A methionine on a target helix, alongside several valines and a leucine, marked out a nonpolar binding site with charged residues at its edges. The target was an archaeal KH type-2 domain-containing protein, possibly a single domain of it, and the binder was an 85-residue minibinder.

Target sequence: MEEEQKDKIKSMLDVEIDRIEEDGNKVTIFVPEGQAAKAIGSGGAVVRSVELVLDKELEIKETS

Starting binder sequence: SNLPPPKTSAEAVPRVFLLVSELLKIKDSDPTDKAVNIIEKLKKAIKVASKKDKKSLAKVLSKIAASLKGKPQKRSLIKIAIAML

Predicted starting complex, target first:
Amino acid sequence: MEEEQKDKIKSMLDVEIDRIEEDGNKVTIFVPEGQAAKAIGSGGAVVRSVELVLDKELEIKETS
Amino acid sequence: SNLPPPKTSAEAVPRVFLLVSELLKIKDSDPTDKAVNIIEKLKKAIKVASKKDKKSLAKVLSKIAASLKGKPQKRSLIKIAIAML
Repeated sequence: MEEEQKDKIKSMLDVEIDRIEEDGNKVTIFVPEGQAAKAIGSGGAVVRSVELVLDKELEIKETS
Repeated sequence: SNLPPPKTSAEAVPRVFLLVSELLKIKDSDPTDKAVNIIEKLKKAIKVASKKDKKSLAKVLSKIAASLKGKPQKRSLIKIAIAML
């Protein structure tokens, strides 16, 4: 994944991002323990909006 | 309302502010699709905005995002709009 795209993802989410992994059309964003709900937003509104902007499938996971 | 997509940058700027105002009014009880639909409309309006207008919009939207401390969902939605500029 290009650094420009990683910077764009970091700019859109209001949580710390530990790392980002990309596998084809799927992007997995790792956030600190306890922060996944904040990153996802109520009813998934934030994640779904970022998926729209990136044209990719997103998954939020917590770093243990 | 159901306004047609803007055709010029002069139309796009007030449309972006209208859509941002709608984002700021979203309640937790609203359907999730409401936010996503507004973001889709913002994407279309931003596409038409001139480089100069995008720069001005980025300054204003950044101030709005800064004012949303403690409202992380709304702040993220505004930051997503900024990322499209």

All structures here were predicted, and all outcomes came from scoring their interfaces rather than from measurement.

In the starting model, binder helix 2 lay along target Gly43, Ala45, Arg48, Ser49 and Leu52, while helix 4 met target residues including Met12, Asp14, Val46, Val50 and Val53. Each step made one edit to the working design, the best variant up to that point, and was compared with it.

## Step 1: M84F

With M84F, the design was expected to be a far weaker binder. Met84, in binder helix 4, had rested against target Val53, whereas the phenylalanine variant could not be placed reliably on the target. A rigid ring may have fitted less easily than a flexible chain. Met84 stayed.

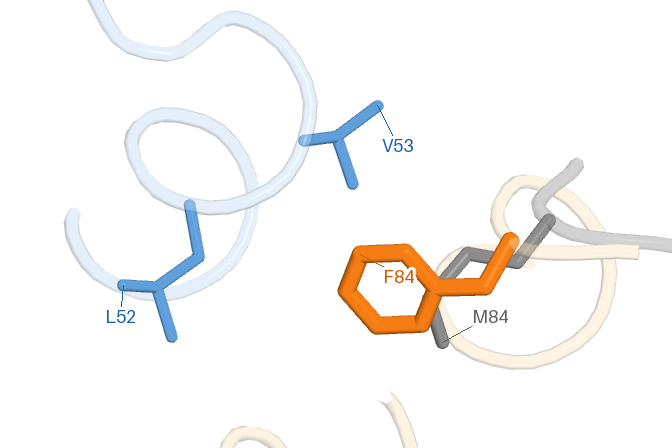
M84F beside target Leu52 and Val53, with the old side chain in gray, the new one in orange and target residues in blue. Throughout, dashed lines are the polar contacts of just the one model drawn; the discussion ignores those that don't recur across predictions.

## Step 2: I39M

I39M was far superior by the score. In binder helix 2, Ile39 had touched target Ser49 and Leu52, and methionine kept only Ser49. Elsewhere, binder Val36 reached target Ala45, binder Ile80 reached target Val46, and binder Ser76 gained a hydrogen bond to target Asp14. An unbranched side chain perhaps let both helices settle better. I39M entered the working design.

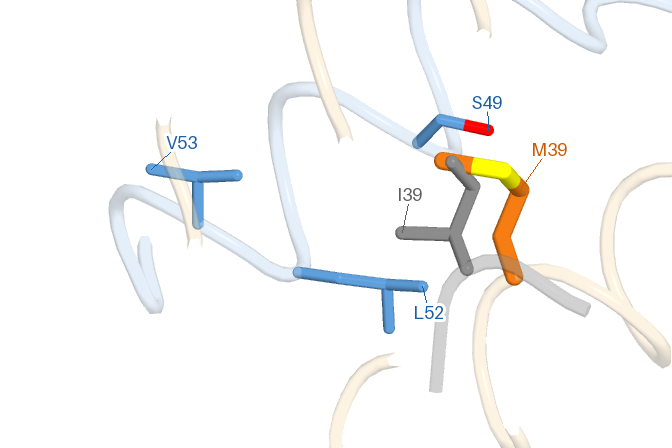
I39M with target Ser49, Leu52 and Val53.

## Step 3: E40L

E40L left the score about level. Glutamate and leucine at this helix 2 position both lay against target Leu52. The carbon stem of glutamate may already have supplied what nonpolar contact was useful there, and Glu40 was retained.

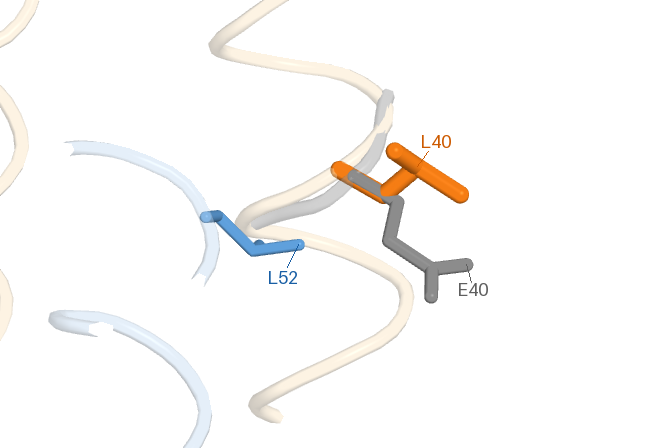
E40L next to target Leu52.

## Step 4: I80F

The I80F variant was far inferior by the score. Ile80, in binder helix 4, had nestled among target Met12, Val46, Ser49 and Val50, but phenylalanine gave no dependable model of the complex. This largely nonpolar pocket probably lacked room for a ring. The edit was dropped.

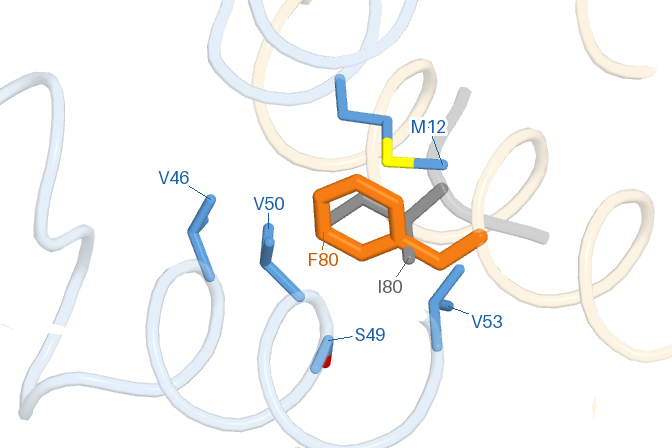
I80F among target Met12, Val46, Ser49, Val50 and Val53.

## Step 5: A45V

A45V, in binder helix 2, made no appreciable difference to predicted binding. Neither the binder's Ala45 nor its replacement held a consistent contact with the target, so the added carbons apparently had nothing to offer the interface. Alanine remained.

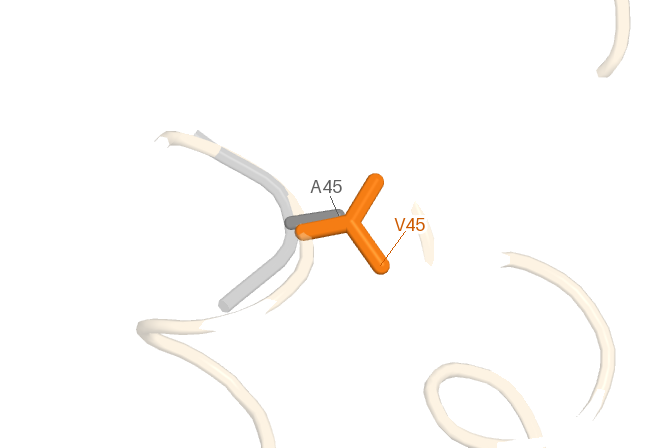
A45V on the binder, with no target residue near enough to draw.

## Step 6: A58V

After A58V, the design was expected to bind about as well as before. This position lay in binder helix 3, outside the two contacting helices, and neither side chain engaged the target in a lasting way. The edit was not carried forward.

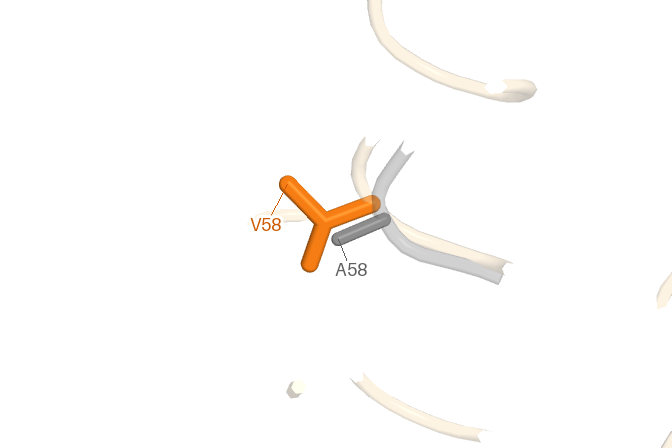
A58V, with no target residue close enough to show.

## Step 7: I80H

I80H was expected to yield a much weaker binder. Where isoleucine had fitted against target Met12, Val46, Ser49 and Val50, histidine left the binder's placement uncertain. Burying its polar ring usually requires hydrogen-bond partners, which this pocket probably supplied poorly, and shape may also have counted. Ile80 was kept.

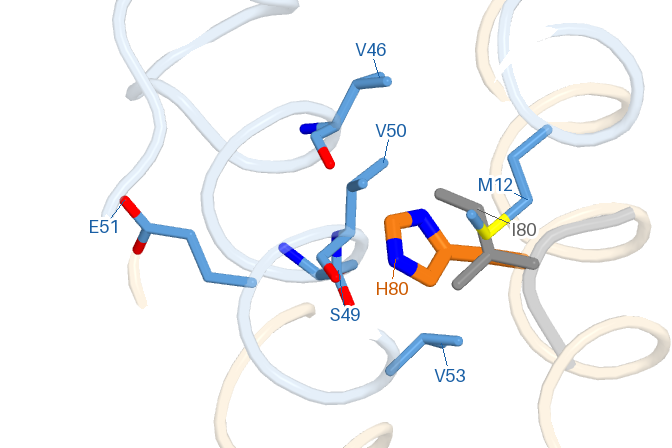
I80H laid onto the earlier design's pose, with target Met12, Val46, Ser49, Val50, Glu51 and Val53.

## Step 8: M84F

M84F, now on the design carrying Met39, was inferior by the score. The ring touched target Leu52 and Val53, as methionine had. Binder Lys79 gained a hydrogen bond to the backbone of target Ser11 and binder Ala83 reached target Val53, but binder Ile80 lost target Val46. The ring may have nudged helix 4 into a poorer fit. Met84 again stayed.

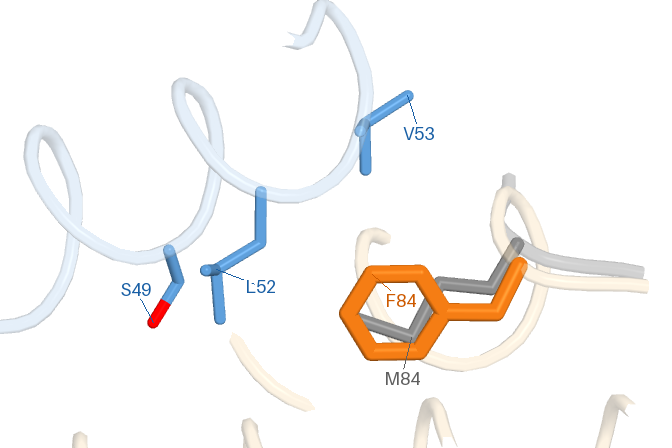
M84F with target Ser49, Leu52 and Val53.

## Step 9: K43W

By the score, K43W was far inferior. Lys43, in binder helix 2, had donated a hydrogen bond to the backbone of target Leu52, a residue that tryptophan only grazed. Although binder Leu77 gained contact with target Val46, binder Asp33 lost its salt bridge to target Arg48 and binder Met84 parted from target Leu52. Lysine's long reach and polar tip plausibly helped hold the helix in place, and it was retained.

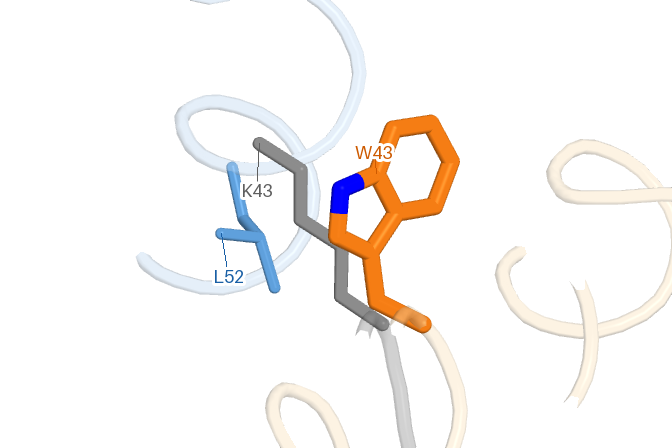
K43W beside target Leu52.

## Step 10: Q73N

The Q73N variant was expected to be a weaker binder. Gln73, in binder helix 4, had lain against target loop residues Gly41 and Ser42 and hydrogen-bonded to the Ser42 backbone. Asparagine merely brushed these two and target Lys38 and Val46. Its amide, on a chain one carbon shorter, probably fell short of the backbone. Gln73 remained.

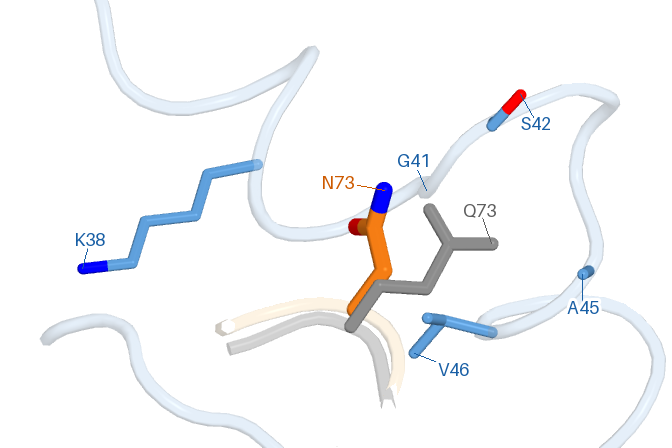
Q73N with target Lys38, Gly41, Ser42, Ala45 and Val46.

## Step 11: T32A

T32A was expected to give a stronger binder. Thr32, in binder helix 2, had touched target Gly43, and alanine touched target Ala45 as well. A smaller side chain may have sat more snugly against these small residues. The three contacts gained elsewhere in step 2 disappeared, which suggested that they were not essential to that earlier gain. T32A joined I39M in the working design.

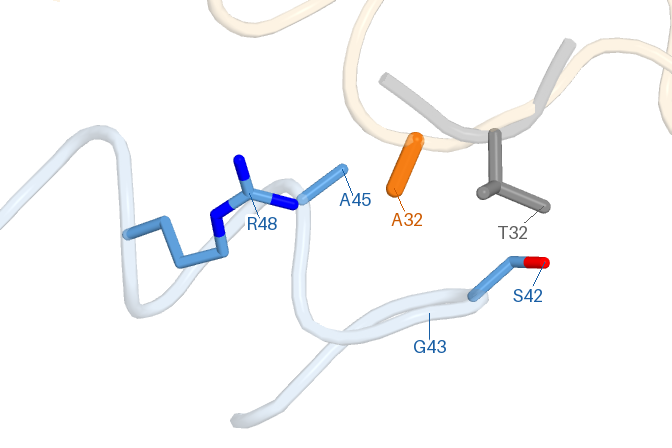
T32A with target Ser42, Gly43, Ala45 and Arg48.

## Step 12: A32Y

A32Y came out far inferior by the score. Tyrosine kept alanine's contact with target Gly43 but not with target Ala45. The salt bridge from binder Asp33 to target Arg48 also went, though binder Ile80 regained target Val46. The bulky ring probably propped this end of helix 2 away from the surface. Ala32 was kept.

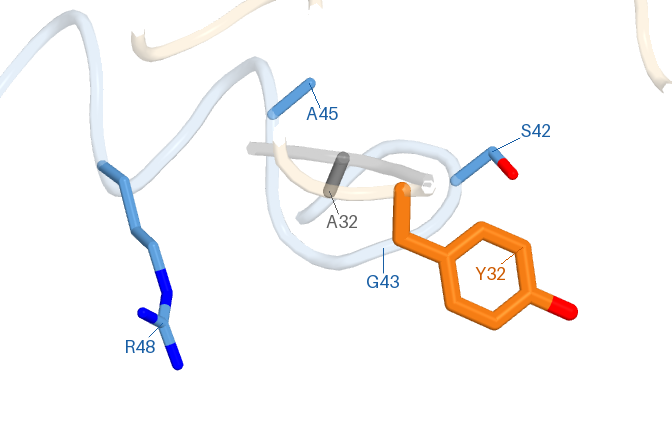
A32Y facing target Ser42, Gly43, Ala45 and Arg48.

## Step 13: E40M

Predicted binding was essentially unchanged by E40M. Methionine leaned on target Leu52 just as glutamate had. Together with E40L, this suggested that the position neither needed its charge nor profited from a more hydrophobic side chain. The working design kept Glu40.

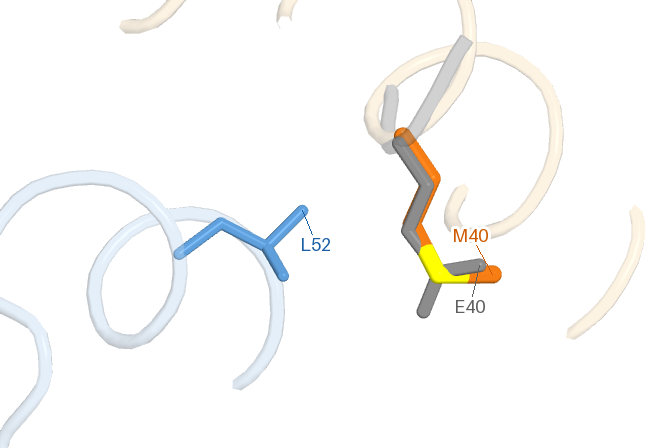
E40M next to target Leu52.

## Step 14: I80L

With I80L, a far weaker binder was expected. Leucine preserved isoleucine's contacts with target Met12, Ser49 and Val50 and added target Val53, but binder Met39 lost target Ser49. The two side chains are alike in size and hydrophobicity, so the pocket appeared sensitive to where the chain branched, with effects reaching helix 2. Ile80 stayed.

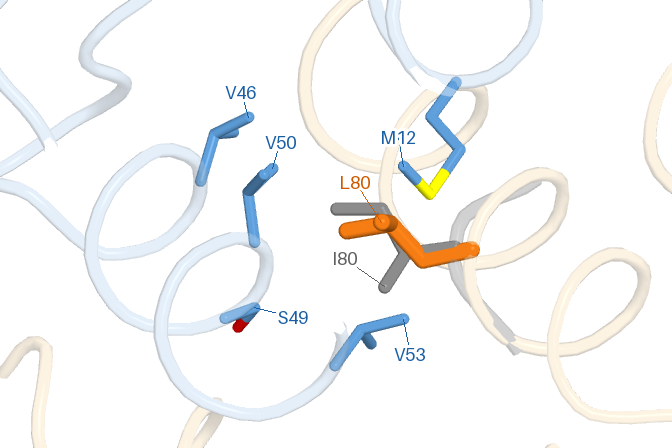
I80L among target Met12, Val46, Ser49, Val50 and Val53.

## Step 15: R75H

R75H scored on a par with the working design. In binder helix 4, arginine's salt bridge to target Asp14 became a hydrogen bond from histidine. Binder Lys79 also lost its bridge to Asp14, while new hydrogen bonds linked binder Ser76 to Asp14 and the backbone of binder Ala83 to target Lys8. These polar exchanges may have roughly cancelled. Arg75 was retained.

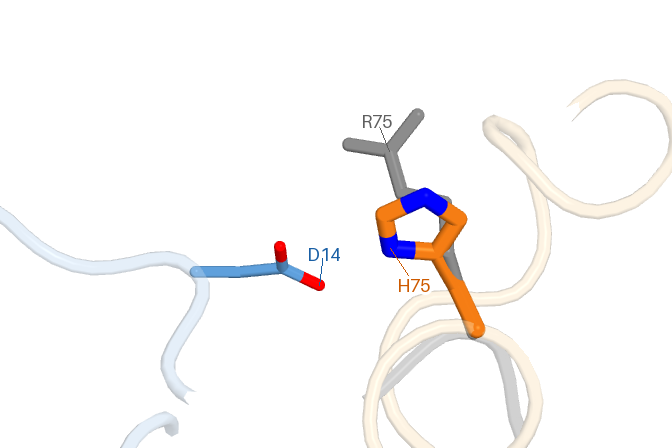
R75H beside target Asp14.

## Step 16: I80Y

I80Y was greatly inferior by the score. Isoleucine had sat against target Met12, Ser49 and Val50, and with tyrosine no trustworthy arrangement of the complex emerged. As with phenylalanine and histidine, a flat ring seemed ill-suited to the pocket. The edit was discarded.

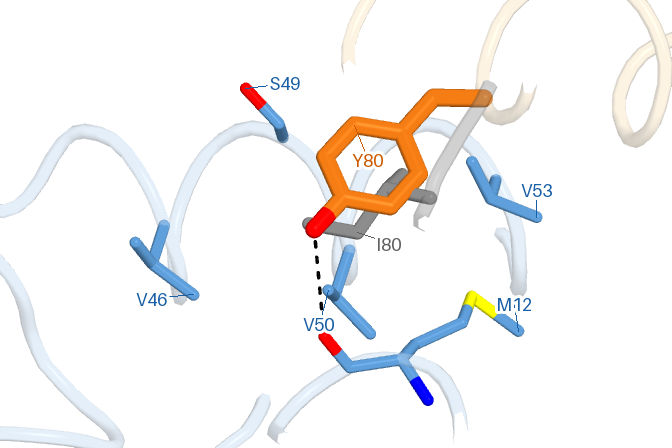
I80Y with target Met12, Val46, Ser49, Val50 and Val53.

## Step 17: A83W

The design bearing A83W was expected to be a much weaker binder. Ala83, in binder helix 4, had touched target Lys8 and Met12, and tryptophan extended this to target Val53 and Leu54. Binder Ser76 gained a hydrogen bond to the backbone of target Met12, while binder Lys79 lost its salt bridge to target Asp14. That loss had been tolerated in step 15, so the contacts gave no clear explanation, though crowding was possible. Ala83 remained.

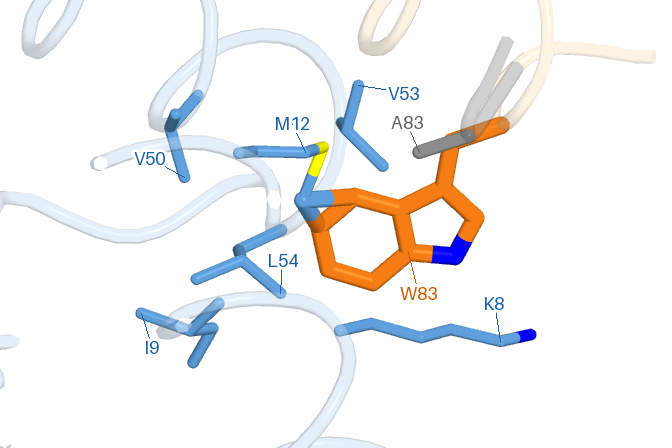
A83W with target Lys8, Ile9, Met12, Val50, Val53 and Leu54.

## Step 18: A35Q

A35Q was neither clearly superior nor inferior by the score. Ala35, in binder helix 2, had only skimmed target Ala45, and glutamine made fuller contact with it. The added contact apparently counted for little, and the edit was not adopted.

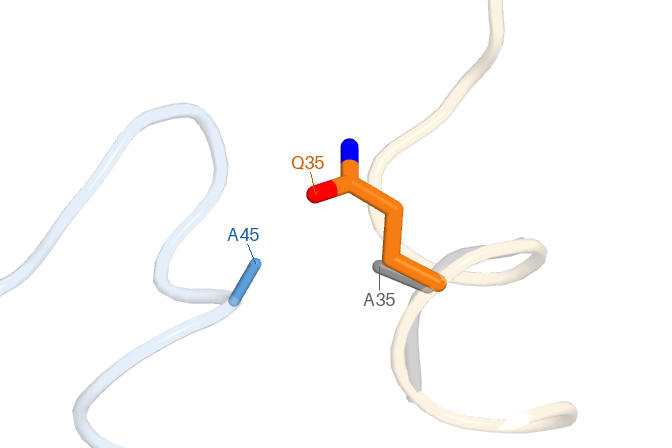
A35Q next to target Ala45.

## Step 19: M39R

M39R was expected to make a far weaker binder. Met39 had rested on target Ser49, but the arginine variant could not be positioned with confidence. A positive charge was probably costly to bury here, particularly near target Arg48. Met39 was kept.

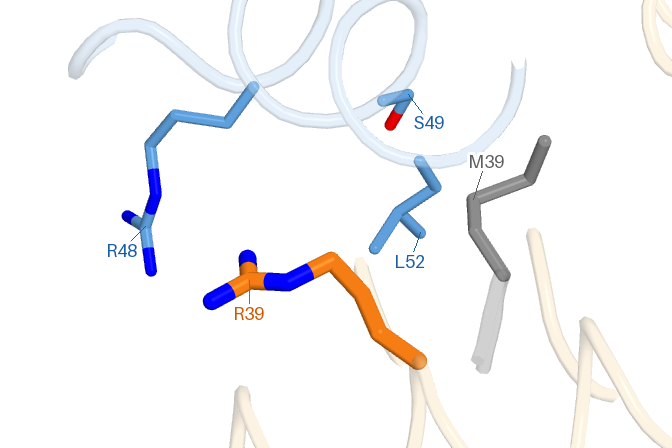
M39R laid onto the earlier design's pose, with target Arg48, Ser49 and Leu52.

## The final design and what the predictions favored

The best design was that of step 11, carrying I39M and T32A. It was expected to be a far stronger binder than the start, and its interface was modelled with confidence.

Final binder sequence: SNLPPPKTSAEAVPRVFLLVSELLKIKDSDPADKAVNIMEKLKKAIKVASKKDKKSLAKVLSKIAASLKGKPQKRSLIKIAIAML

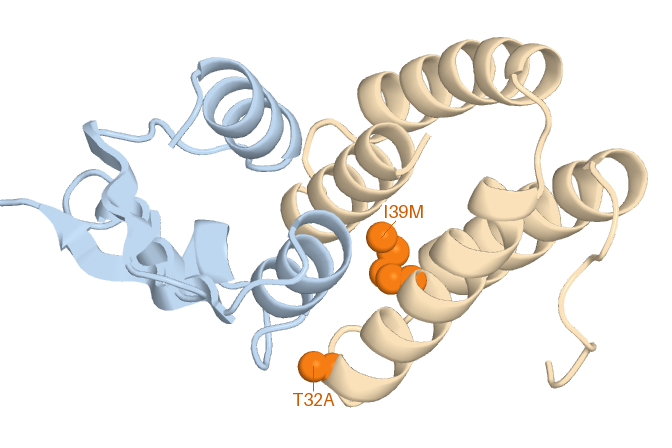
The final complex, with the target in pale blue, the binder in pale orange and the side chains changed by T32A and I39M as orange spheres.

On binder helix 4, the predictions favored closely fitted nonpolar side chains: Ile80 against target Met12, Ser49 and Val50, a small Ala83 by target Lys8 and Met12, and a flexible Met84 on target Leu52 and Val53. On helix 2, they favored a small Ala32 at target Gly43 and Ala45, and an unbranched, uncharged Met39 over target Ser49.

Around this core, they preferred polar side chains long enough to reach the target backbone, from binder Lys43 to target Leu52 and from binder Gln73 to target Ser42. The salt bridge from binder Asp33 to target Arg48 vanished in two much poorer variants, although no edit tested it alone. Binder Arg75 and Lys79 paired with target Asp14, but histidine served about equally at position 75, and the edits at binder positions 35, 40, 45 and 58 also mattered little.

The changes to avoid in the binder, by these predictions, were aromatic rings at positions 32, 43, 80, 83 and 84, arginine at 39, a shorter amide at 73, and even the seemingly conservative leucine at 80.